The binder covers a surface where a short, acidic helix lies beside an exposed β-strand edge, with hydrophobic side chains between them. The target is a halobacterial output domain-containing protein, and the binder is an 84-residue minibinder that lays its first helix against the target's helix and pairs its first strand with that edge.

Target sequence: MSSSMAESILSRIADHEGVEPETLDPPLYRVIDPEALEELFRDTTGRVAFSYHGYDVTVDDEGFVVVADGREE

Starting binder: SAFSKKTLRLLKRLLVFAFRNFPGFASEAGKGGFEVELDDFSLIIRGKNVEASDKEKALEFLESIKDEISEEVYERYKKAIEAQ

Predicted complex (target, then binder):
Amino acid sequence: MSSSMAESILSRIADHEGVEPETLDPPLYRVIDPEALEELFRDTTGRVAFSYHGYDVTVDDEGFVVVADGREE
Amino acid sequence: SAFSKKTLRLLKRLLVFAFRNFPGFASEAGKGGFEVELDDFSLIIRGKNVEASDKEKALEFLESIKDEISEEVYERYKKAIEAQ
């Protein structure tokens, strides 16, 4: 919860589902270490993609978050 | 083409975390995935498929986390990387 990247991921998915970010289950930190993502991108150009809550999530070194439905919505 | 010690440690945290929290995405039945692309290295794990731009580096990562994952997962991904 102390990570701005985590907040961005949660907000994008919550907006997609029409819910509040706090209601997403499981919590993001059970799936990916958001602090590790932020630290990695402080010194490194690149991107990481993973699956969360049925979505394909991509984040990059500029903090940009892309969310795509991994299946028909 | 070697990662800095810091970068390697962070990648290991990300991969171990994904494998421990979503062991199903490492199986044939799993549909989730994990992808990382950096300047000189990429690793894509999706279900039973593994693609790595540098097989030796990918195997080195797998070895470094073998104590954090099951032997079954380790052998599966090792074979997949070597078969590319």
């Amino acid at each position: 919860m102390s990570s701005s990247m985590a907040e961005s991921i949660l907000s994008r998915i919550a907006d997609h589902e029409g819910v509040e970010p706090e209601t997403l289950d499981p919590p993001l930190y059970r799936v990916i270490d958001p602090e590790a993502l932020e630290e990695l991108f402080r010194d490194t150009t690149g991107r990481v993609a993973f699956s969360y809550h049925g979505y394909d999530v991509t984040v990059d070194d500029e903090g940009f978050v892309v969310v795509a439905d991994g299946r028909e919505e | 083409s070697a990662f800095s010690k810091k970068t390697l440690r962070l990648l290991k945290r990300l991969l171990v975390f994904a494998f421990r929290n979503f062991p199903g995405f490492a199986s044939e039945a799993g549909k989730g995935g994990f992808e990382v692309e950096l300047d000189d290295f990429s690793l894509i794990i999706r279900g039973k498929n593994v693609e790595a731009s540098d097989k030796e580096k990918a195997l080195e990562f797998l070895e470094s986390i073998k104590d954090e994952i099951s032997e079954e997962v380790y052998e599966r991904y090792k074979k997949a990387i070597e078969a590319q």

All structures and binding effects here are computed, and none are measured.

## Design 1: Asp39→Tyr

Binder Asp39 sits in the loop after the first strand and only grazes target Thr45. The predicted binding verdict on tyrosine is strongly unfavorable. No reliable pose emerges, and so slight an original contact doesn't explain why. Perhaps the turn needs a small polar residue.

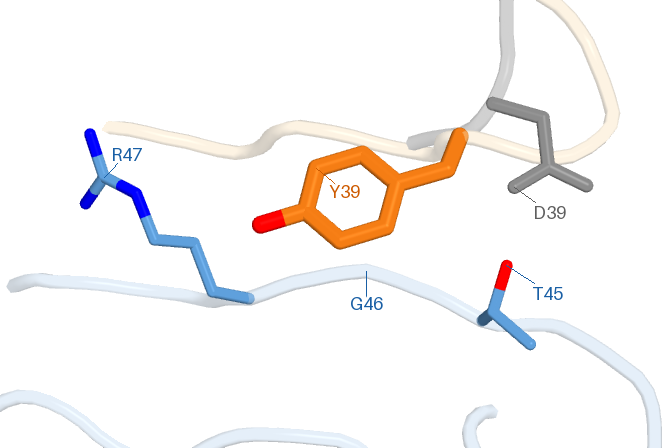
Asp39→Tyr near target Thr45, Gly46 and Arg47, with the old side chain gray, the new one orange and target residues blue. These views use one predicted model apiece and draw its polar contacts as dashes; only those that persist from model to model count as bonds in the text.

## Design 2: Arg13→Phe + Glu35→Asp

Arg13, on the binder's first helix, forms salt bridges with target Asp33 and Glu39 and rests on Ala36. Glu35, on the first strand, pairs with target Arg47 by charge and Ala49 by backbone.

Computationally, this binder binds far less well than the working design, and its placement is uncertain. Losing a positive charge beside acidic residues is a plausible cause, though neither change is isolated.

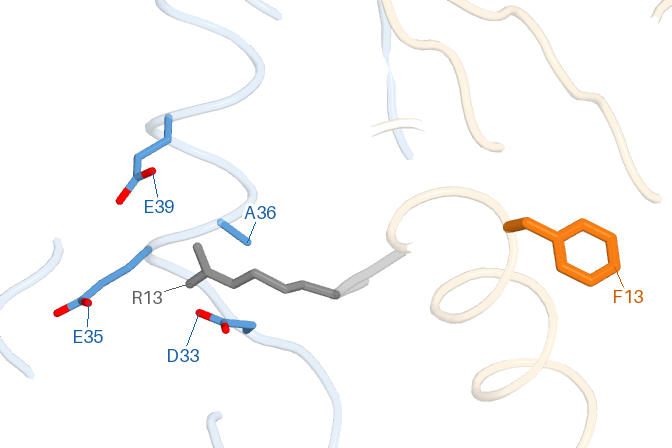
Arg13→Phe, laid onto the earlier pose, with target Asp33, Ala36 and Glu39.

## Design 3: Thr7→Leu + Gly33→Thr + Glu35→Trp

Helix residue Thr7 brushes target Leu40 and Thr44, while strand residues Gly33 and Glu35 hydrogen-bond through their backbones to target Ser51 and Ala49. Once these changes are made, the predicted interaction is undermined. The binder has no dependable pose, possibly because the added bulk hinders strand pairing.

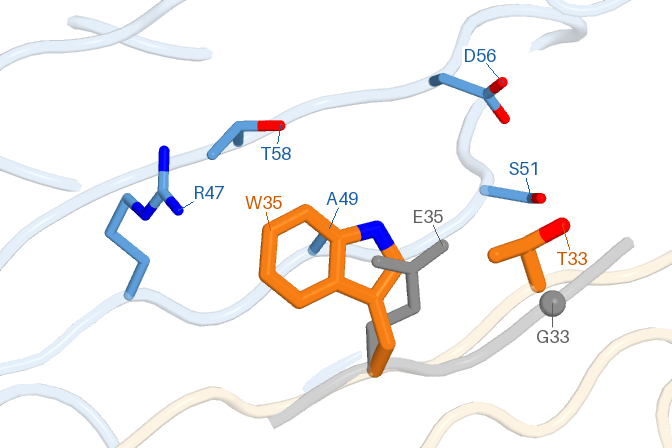
Glu35→Trp and Gly33→Thr near target Arg47, Ala49 and Ser51.

## Design 4: Glu37→Gln + Leu38→Phe

At the end of the binder's strand, Glu37 has a backbone hydrogen bond and a salt bridge to target Arg47, and Leu38 lies against target Thr44. Assessed by computation, the pair underperforms the working design. With no trustworthy pose, crowding by the new ring is only a guess.

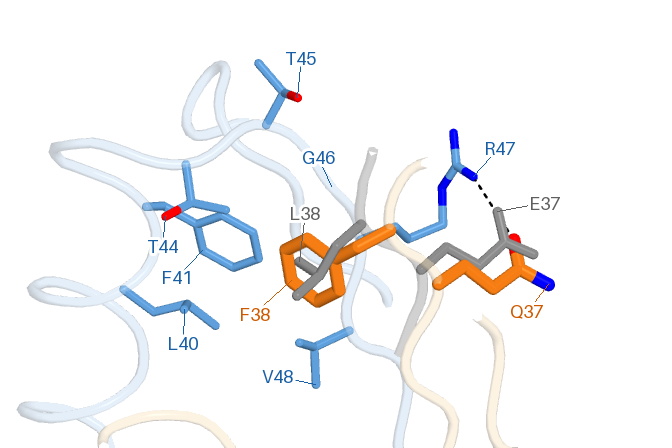
Leu38→Phe and Glu37→Gln near target Leu40, Thr44 and Arg47.

## Design 5: Leu14→Phe + Glu35→Asp

Leu14 reaches from the binder's helix to target Ile32, Ala36 and Leu37, and Glu35 holds its salt bridge to target Arg47. For this combination, the computed verdict is unfavorable.

Phe14 trades target Ala36 for Val48, and Asp35 keeps its backbone bond but loses the salt bridge. Strand pairing shifts too: binder Gly33 releases target Ser51, while binder Asp39 bonds to target Thr45. The larger ring may be pushing the binder out of position.

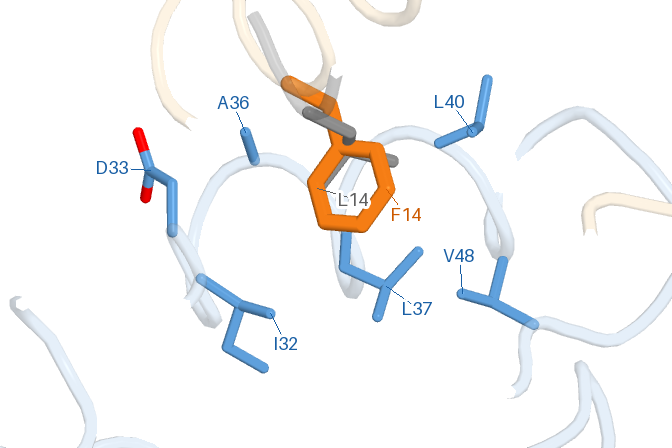
Leu14→Phe among target Ile32, Ala36, Leu37 and Val48.

## Design 6: Val36→Ala + Arg46→Asp

Strand residue Val36 contacts target Val48, whereas Arg46, on the binder's second strand, has no lasting target contact. In the model, this variant binds comparably to the working design. Ala36 hardly reaches the target, but new contacts, including binder Leu38 against target Leu40, may compensate. Neither change is kept.

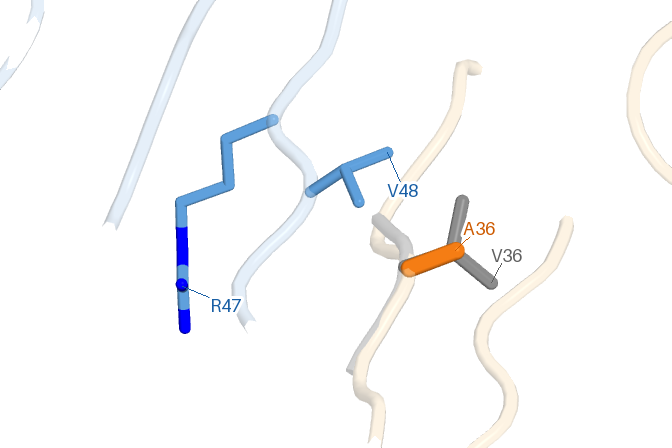
Val36→Ala beside target Arg47 and Val48.

## Design 7: Glu35→Pro

Besides its salt bridge, binder Glu35 bonds to the backbone of target Ala49 in the middle of the paired strands. With proline there, the predicted interaction is severely undermined, and no convincing pose remains. Proline has no amide hydrogen to donate and distorts β-strands, so it probably breaks the pairing.

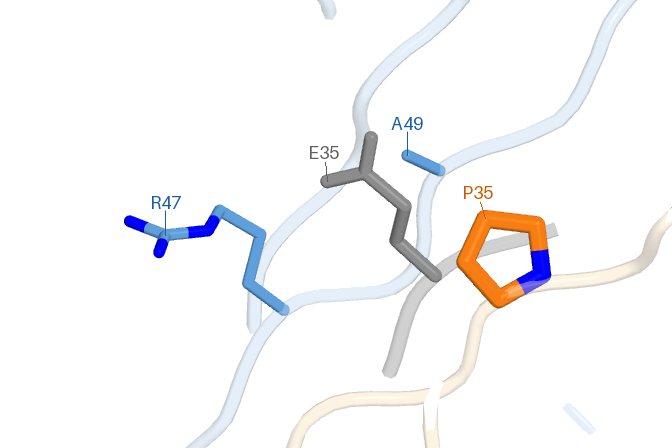
Glu35→Pro opposite target Arg47 and Ala49.

## Design 8: Lys6→Arg

Lys6, early in the binder's helix, forms a salt bridge with target Asp43. Assessed in the model, arginine performs like the working design. It retains that bridge and bonds to the backbone of target Glu39, but also approaches positively charged target Arg42. These effects may cancel, and lysine stays.

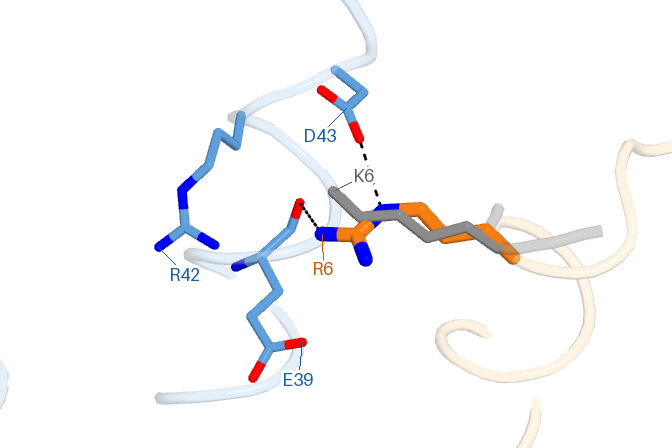
Lys6→Arg with target Glu39, Arg42 and Asp43.

## Design 9: Lys66→Arg

Lys66 lies on the binder's second helix and makes no sustained target contact. The predicted verdict on this swap is neutral. Arginine also stays clear of the target and preserves the charge, so little effect makes sense. It is not adopted.

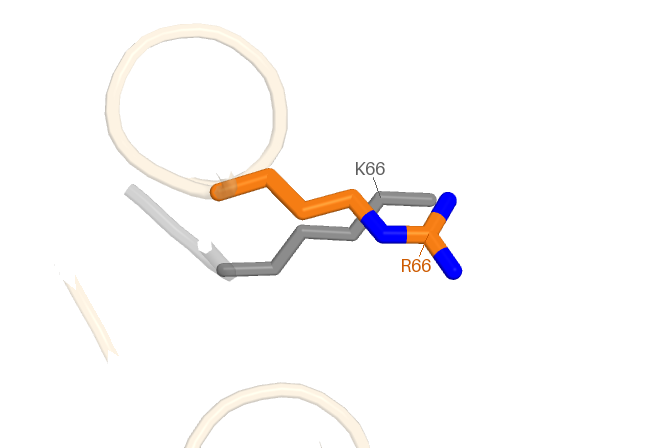
Lys66→Arg, with no target residue close enough to draw.

## Design 10: Leu14→Ile + Asn21→Lys + Arg46→Leu

Binder Leu14 touches target Ile32, Ala36 and Leu37. Further along the helix, Asn21 bonds to the backbone of target Arg30, while binder Arg46 is off the interface. By computation, the variant binds less well than the working design.

Ile14 adds target Leu40, but Lys21 loses its hold, Leu46 contacts nothing on the target, and binder Phe17 slips off target Ile32 and Asp33. Loosening this end of the helix could be responsible, though no single change can be blamed.

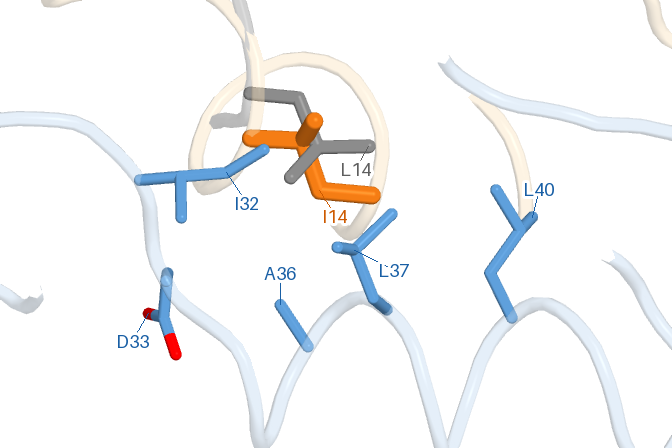
Leu14→Ile with target Ile32, Ala36, Leu37 and Leu40.

## Design 11: Glu35→Ser

Binder Glu35 offers a side chain to target Arg47 and a backbone bond to target Ala49. Once serine replaces it, the modelled interaction is strengthened, and this becomes the working design.

Ser35 keeps only the backbone bond, and binder Phe22 gains contact with target Phe50. The salt bridge appears dispensable, which weakens it as an explanation for the aspartate variants. A small, neutral side chain may let the strands settle together.

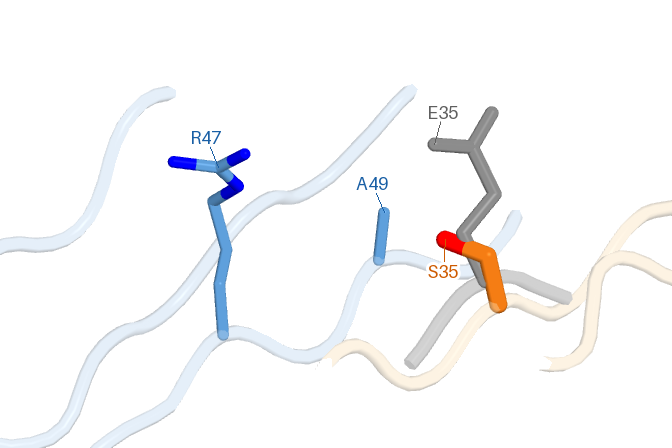
Glu35→Ser opposite target Arg47 and Ala49.

## Design 12: Leu14→Phe + Gly33→Pro

Binder Leu14 sits against target Ile32, Ala36 and Leu37, and Gly33 pairs with target Ser51. Assessed computationally, this variant falls far below the working design.

Phe14 contacts target Ile32 and Val48 but leaves Ala36 and Leu37, while Pro33 loses the hydrogen bonding to Ser51. Either could hurt, since the helix packing and strand pairing are disturbed together.

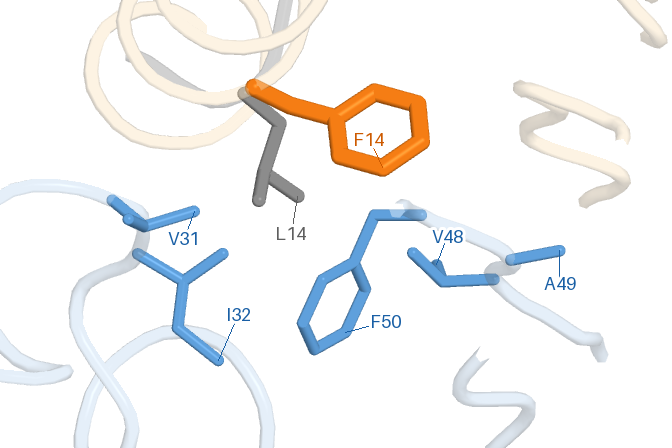
Leu14→Phe, with the old binder laid onto the new pose, near target Ile32, Val48 and Phe50.

## Design 13: Phe17→Thr + Asn21→Asp + Gly32→Lys

On the working design's helix, Phe17 covers target Val31, Ile32 and Asp33, and Asn21 now only skims target Arg30 and Val31. Loop residue Gly32 grazes target Ser51. The computed verdict for the set is neutral, so it is left behind.

Thr17 still reaches target Val31 and Ile32, Asp21 disengages, and Lys32 leans on target Ser51. The ring at 17 seems replaceable, at least in this combination.

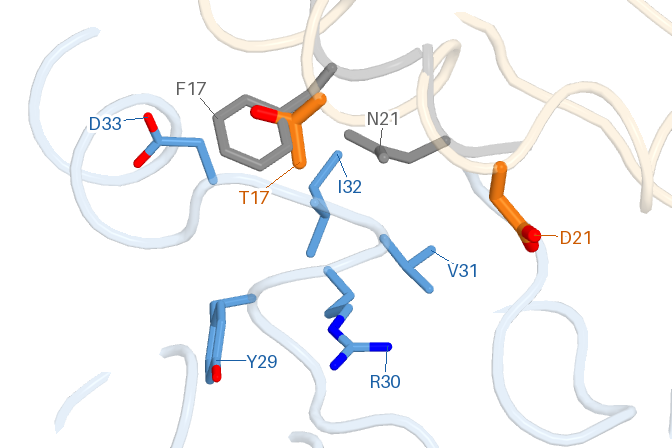
Phe17→Thr and Asn21→Asp near target Arg30, Val31, Ile32 and Asp33.

## Design 14: Leu10→Val + Gly32→Lys

Helix residue Leu10 nestles against target Ala36, Glu39 and Leu40, while binder Gly32 just reaches target Ser51. This binder is predicted to bind less well than the working design.

Val10 keeps the same neighbors and Lys32 gains a salt bridge to target Asp56, so the new contacts don't explain the drop. Shorter, β-branched valine may fill the space less well or weaken the helix.

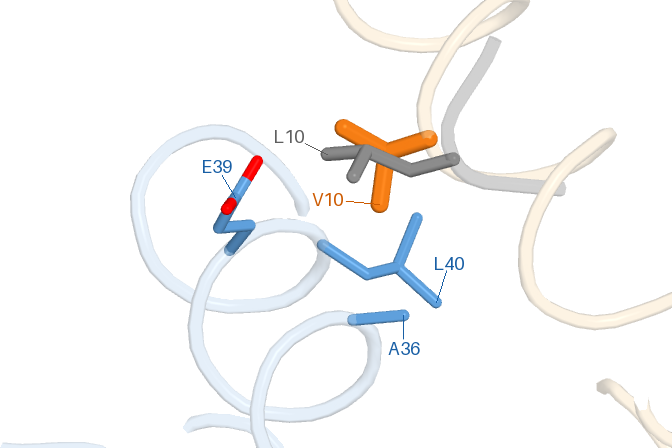
Leu10→Val against target Ala36, Glu39 and Leu40.

## Design 15: Leu14→Ile + Phe17→Ala + Gly32→Lys

Binder Leu14 and Phe17 share target Ile32, with Leu14 also on Ala36 and Leu37 and Phe17 on Val31 and Asp33. Binder Gly32 skims target Ser51. With these changes made, the predicted interaction is strengthened, and all three enter the working design.

Ile14 exchanges target Ile32 for Leu40, Ala17 touches just Ile32, and Lys32 bonds to the backbone of target Gly70. Removing the ring may let the helix seat better. Ile14 and Lys32 have each appeared in a poorer design, so the credit belongs to the combination.

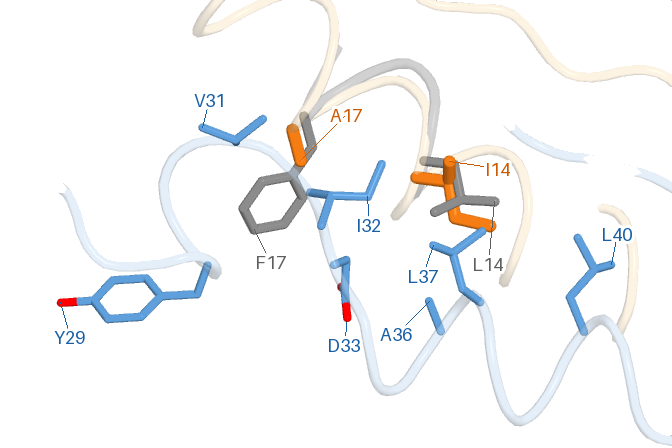
Leu14→Ile and Phe17→Ala with target Ile32, Ala36, Leu37 and Leu40.

## Design 16: Lys6→Phe + Arg13→Gln

Binder Lys6 now forms salt bridges with target Glu39 and Asp43, and Arg13 with target Asp33. Evaluated in the model, the variant badly underperforms the working design and finds no reliable pose. It removes positive charge facing the acidic helix, the likely cause, although the two changes can't be separated.

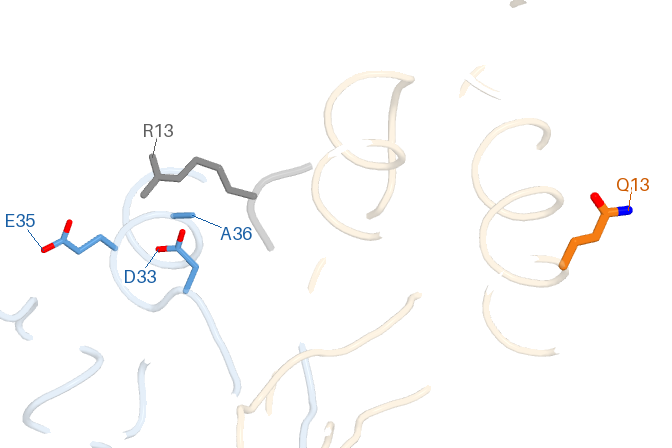
Arg13→Gln, laid onto the earlier pose, with target Asp33, Glu35 and Ala36.

## Design 17: Ala2→Ile + Phe22→Met

Ala2, at the binder's N-terminus, has no persistent target contact, and helix residue Phe22 only brushes target Phe50. Here the predicted verdict is favorable, and both changes join the working design.

Neither new side chain holds on to the target. Binder Gly33 regains a hydrogen bond to target Ser51, while binder Asn21 loses one to target Arg30. The contacts offer no clear explanation, and the benefit may come from packing within the binder.

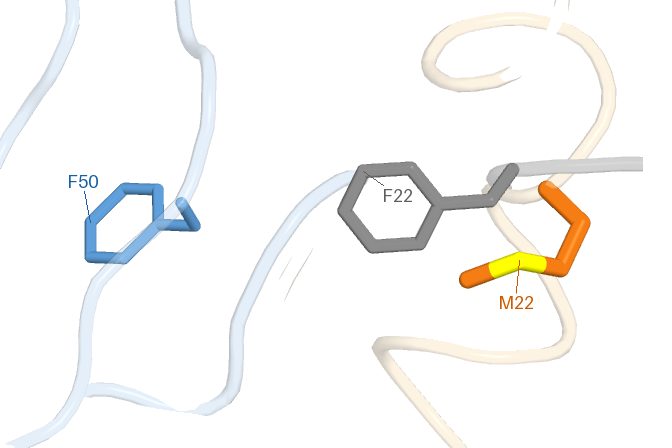
Phe22→Met near target Phe50.

## Design 18: Phe34→Trp

Phe34 projects from the binder's strand onto target Ile32 and Val48. Computationally, the tryptophan variant binds far worse than the working design.

Trp34 leaves both partners for target Phe50, and binder Gly33 loses its backbone pairing with target Ser51. The larger ring probably doesn't fit between the target's helix and strand, and pries this end loose.

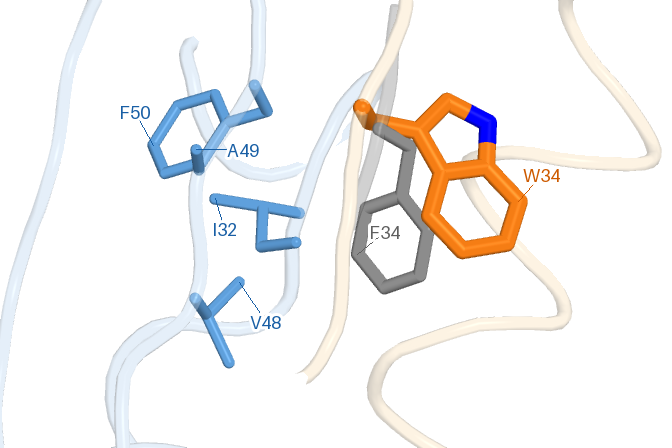
Phe34→Trp with target Ile32, Val48 and Phe50.

## Design 19: Glu37→Arg

In the working design, strand residue Glu37 holds target Arg47 only through its backbone. Once the charge is reversed, the predicted interaction is preserved. Arg37 makes the same bond, suggesting that the backbone matters more than charge here. Glutamate stays.

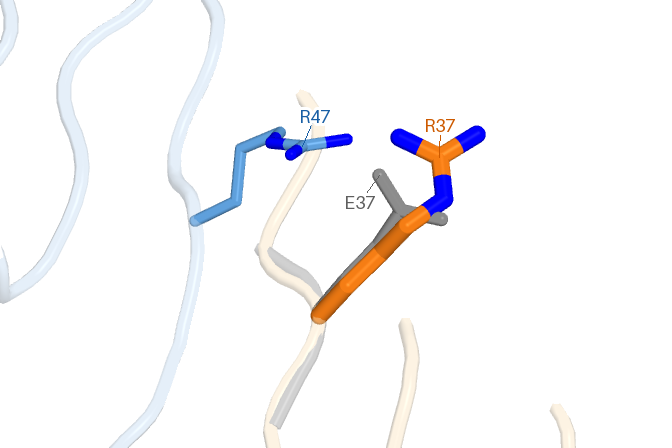
Glu37→Arg beside target Arg47.

## What the predictions favor

The best binder is Design 17, carrying Ala2→Ile + Leu14→Ile + Phe17→Ala + Phe22→Met + Gly32→Lys + Glu35→Ser. It is predicted to bind far better than the start, with a confidently modelled interface.

Final binder: SIFSKKTLRLLKRILVAAFRNMPGFASEAGKKGFSVELDDFSLIIRGKNVEASDKEKALEFLESIKDEISEEVYERYKKAIEAQ

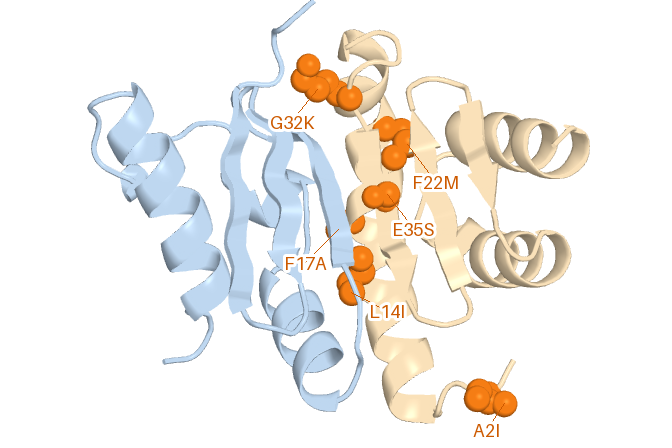
The final complex, with the target pale blue, the binder pale orange and side chains that differ from the start as orange spheres.

On the helix side, the predictions favor positive residues at binder positions 6 and 13, facing target Asp33, Glu39 and Asp43. They favor aliphatic side chains between these charges, with leucine at 10 and leucine or isoleucine at 14 covering target Ala36, Leu37 and Leu40. Position 17 can be small.

On the strand side, they favor unbroken backbone pairing from binder positions 33, 35 and 37 to target Ser51, Ala49 and Arg47. Glycine suits 33, serine suits 35, and 37 accepts either charge. Phenylalanine at 34 fits against target Ile32 and Val48.

The clearest things to avoid are proline in the paired strand, tryptophan at 34 and tyrosine at 39. Phenylalanine at 14, valine at 10 and loss of the helix's positive charges also look unfavorable, though those appear only in combinations.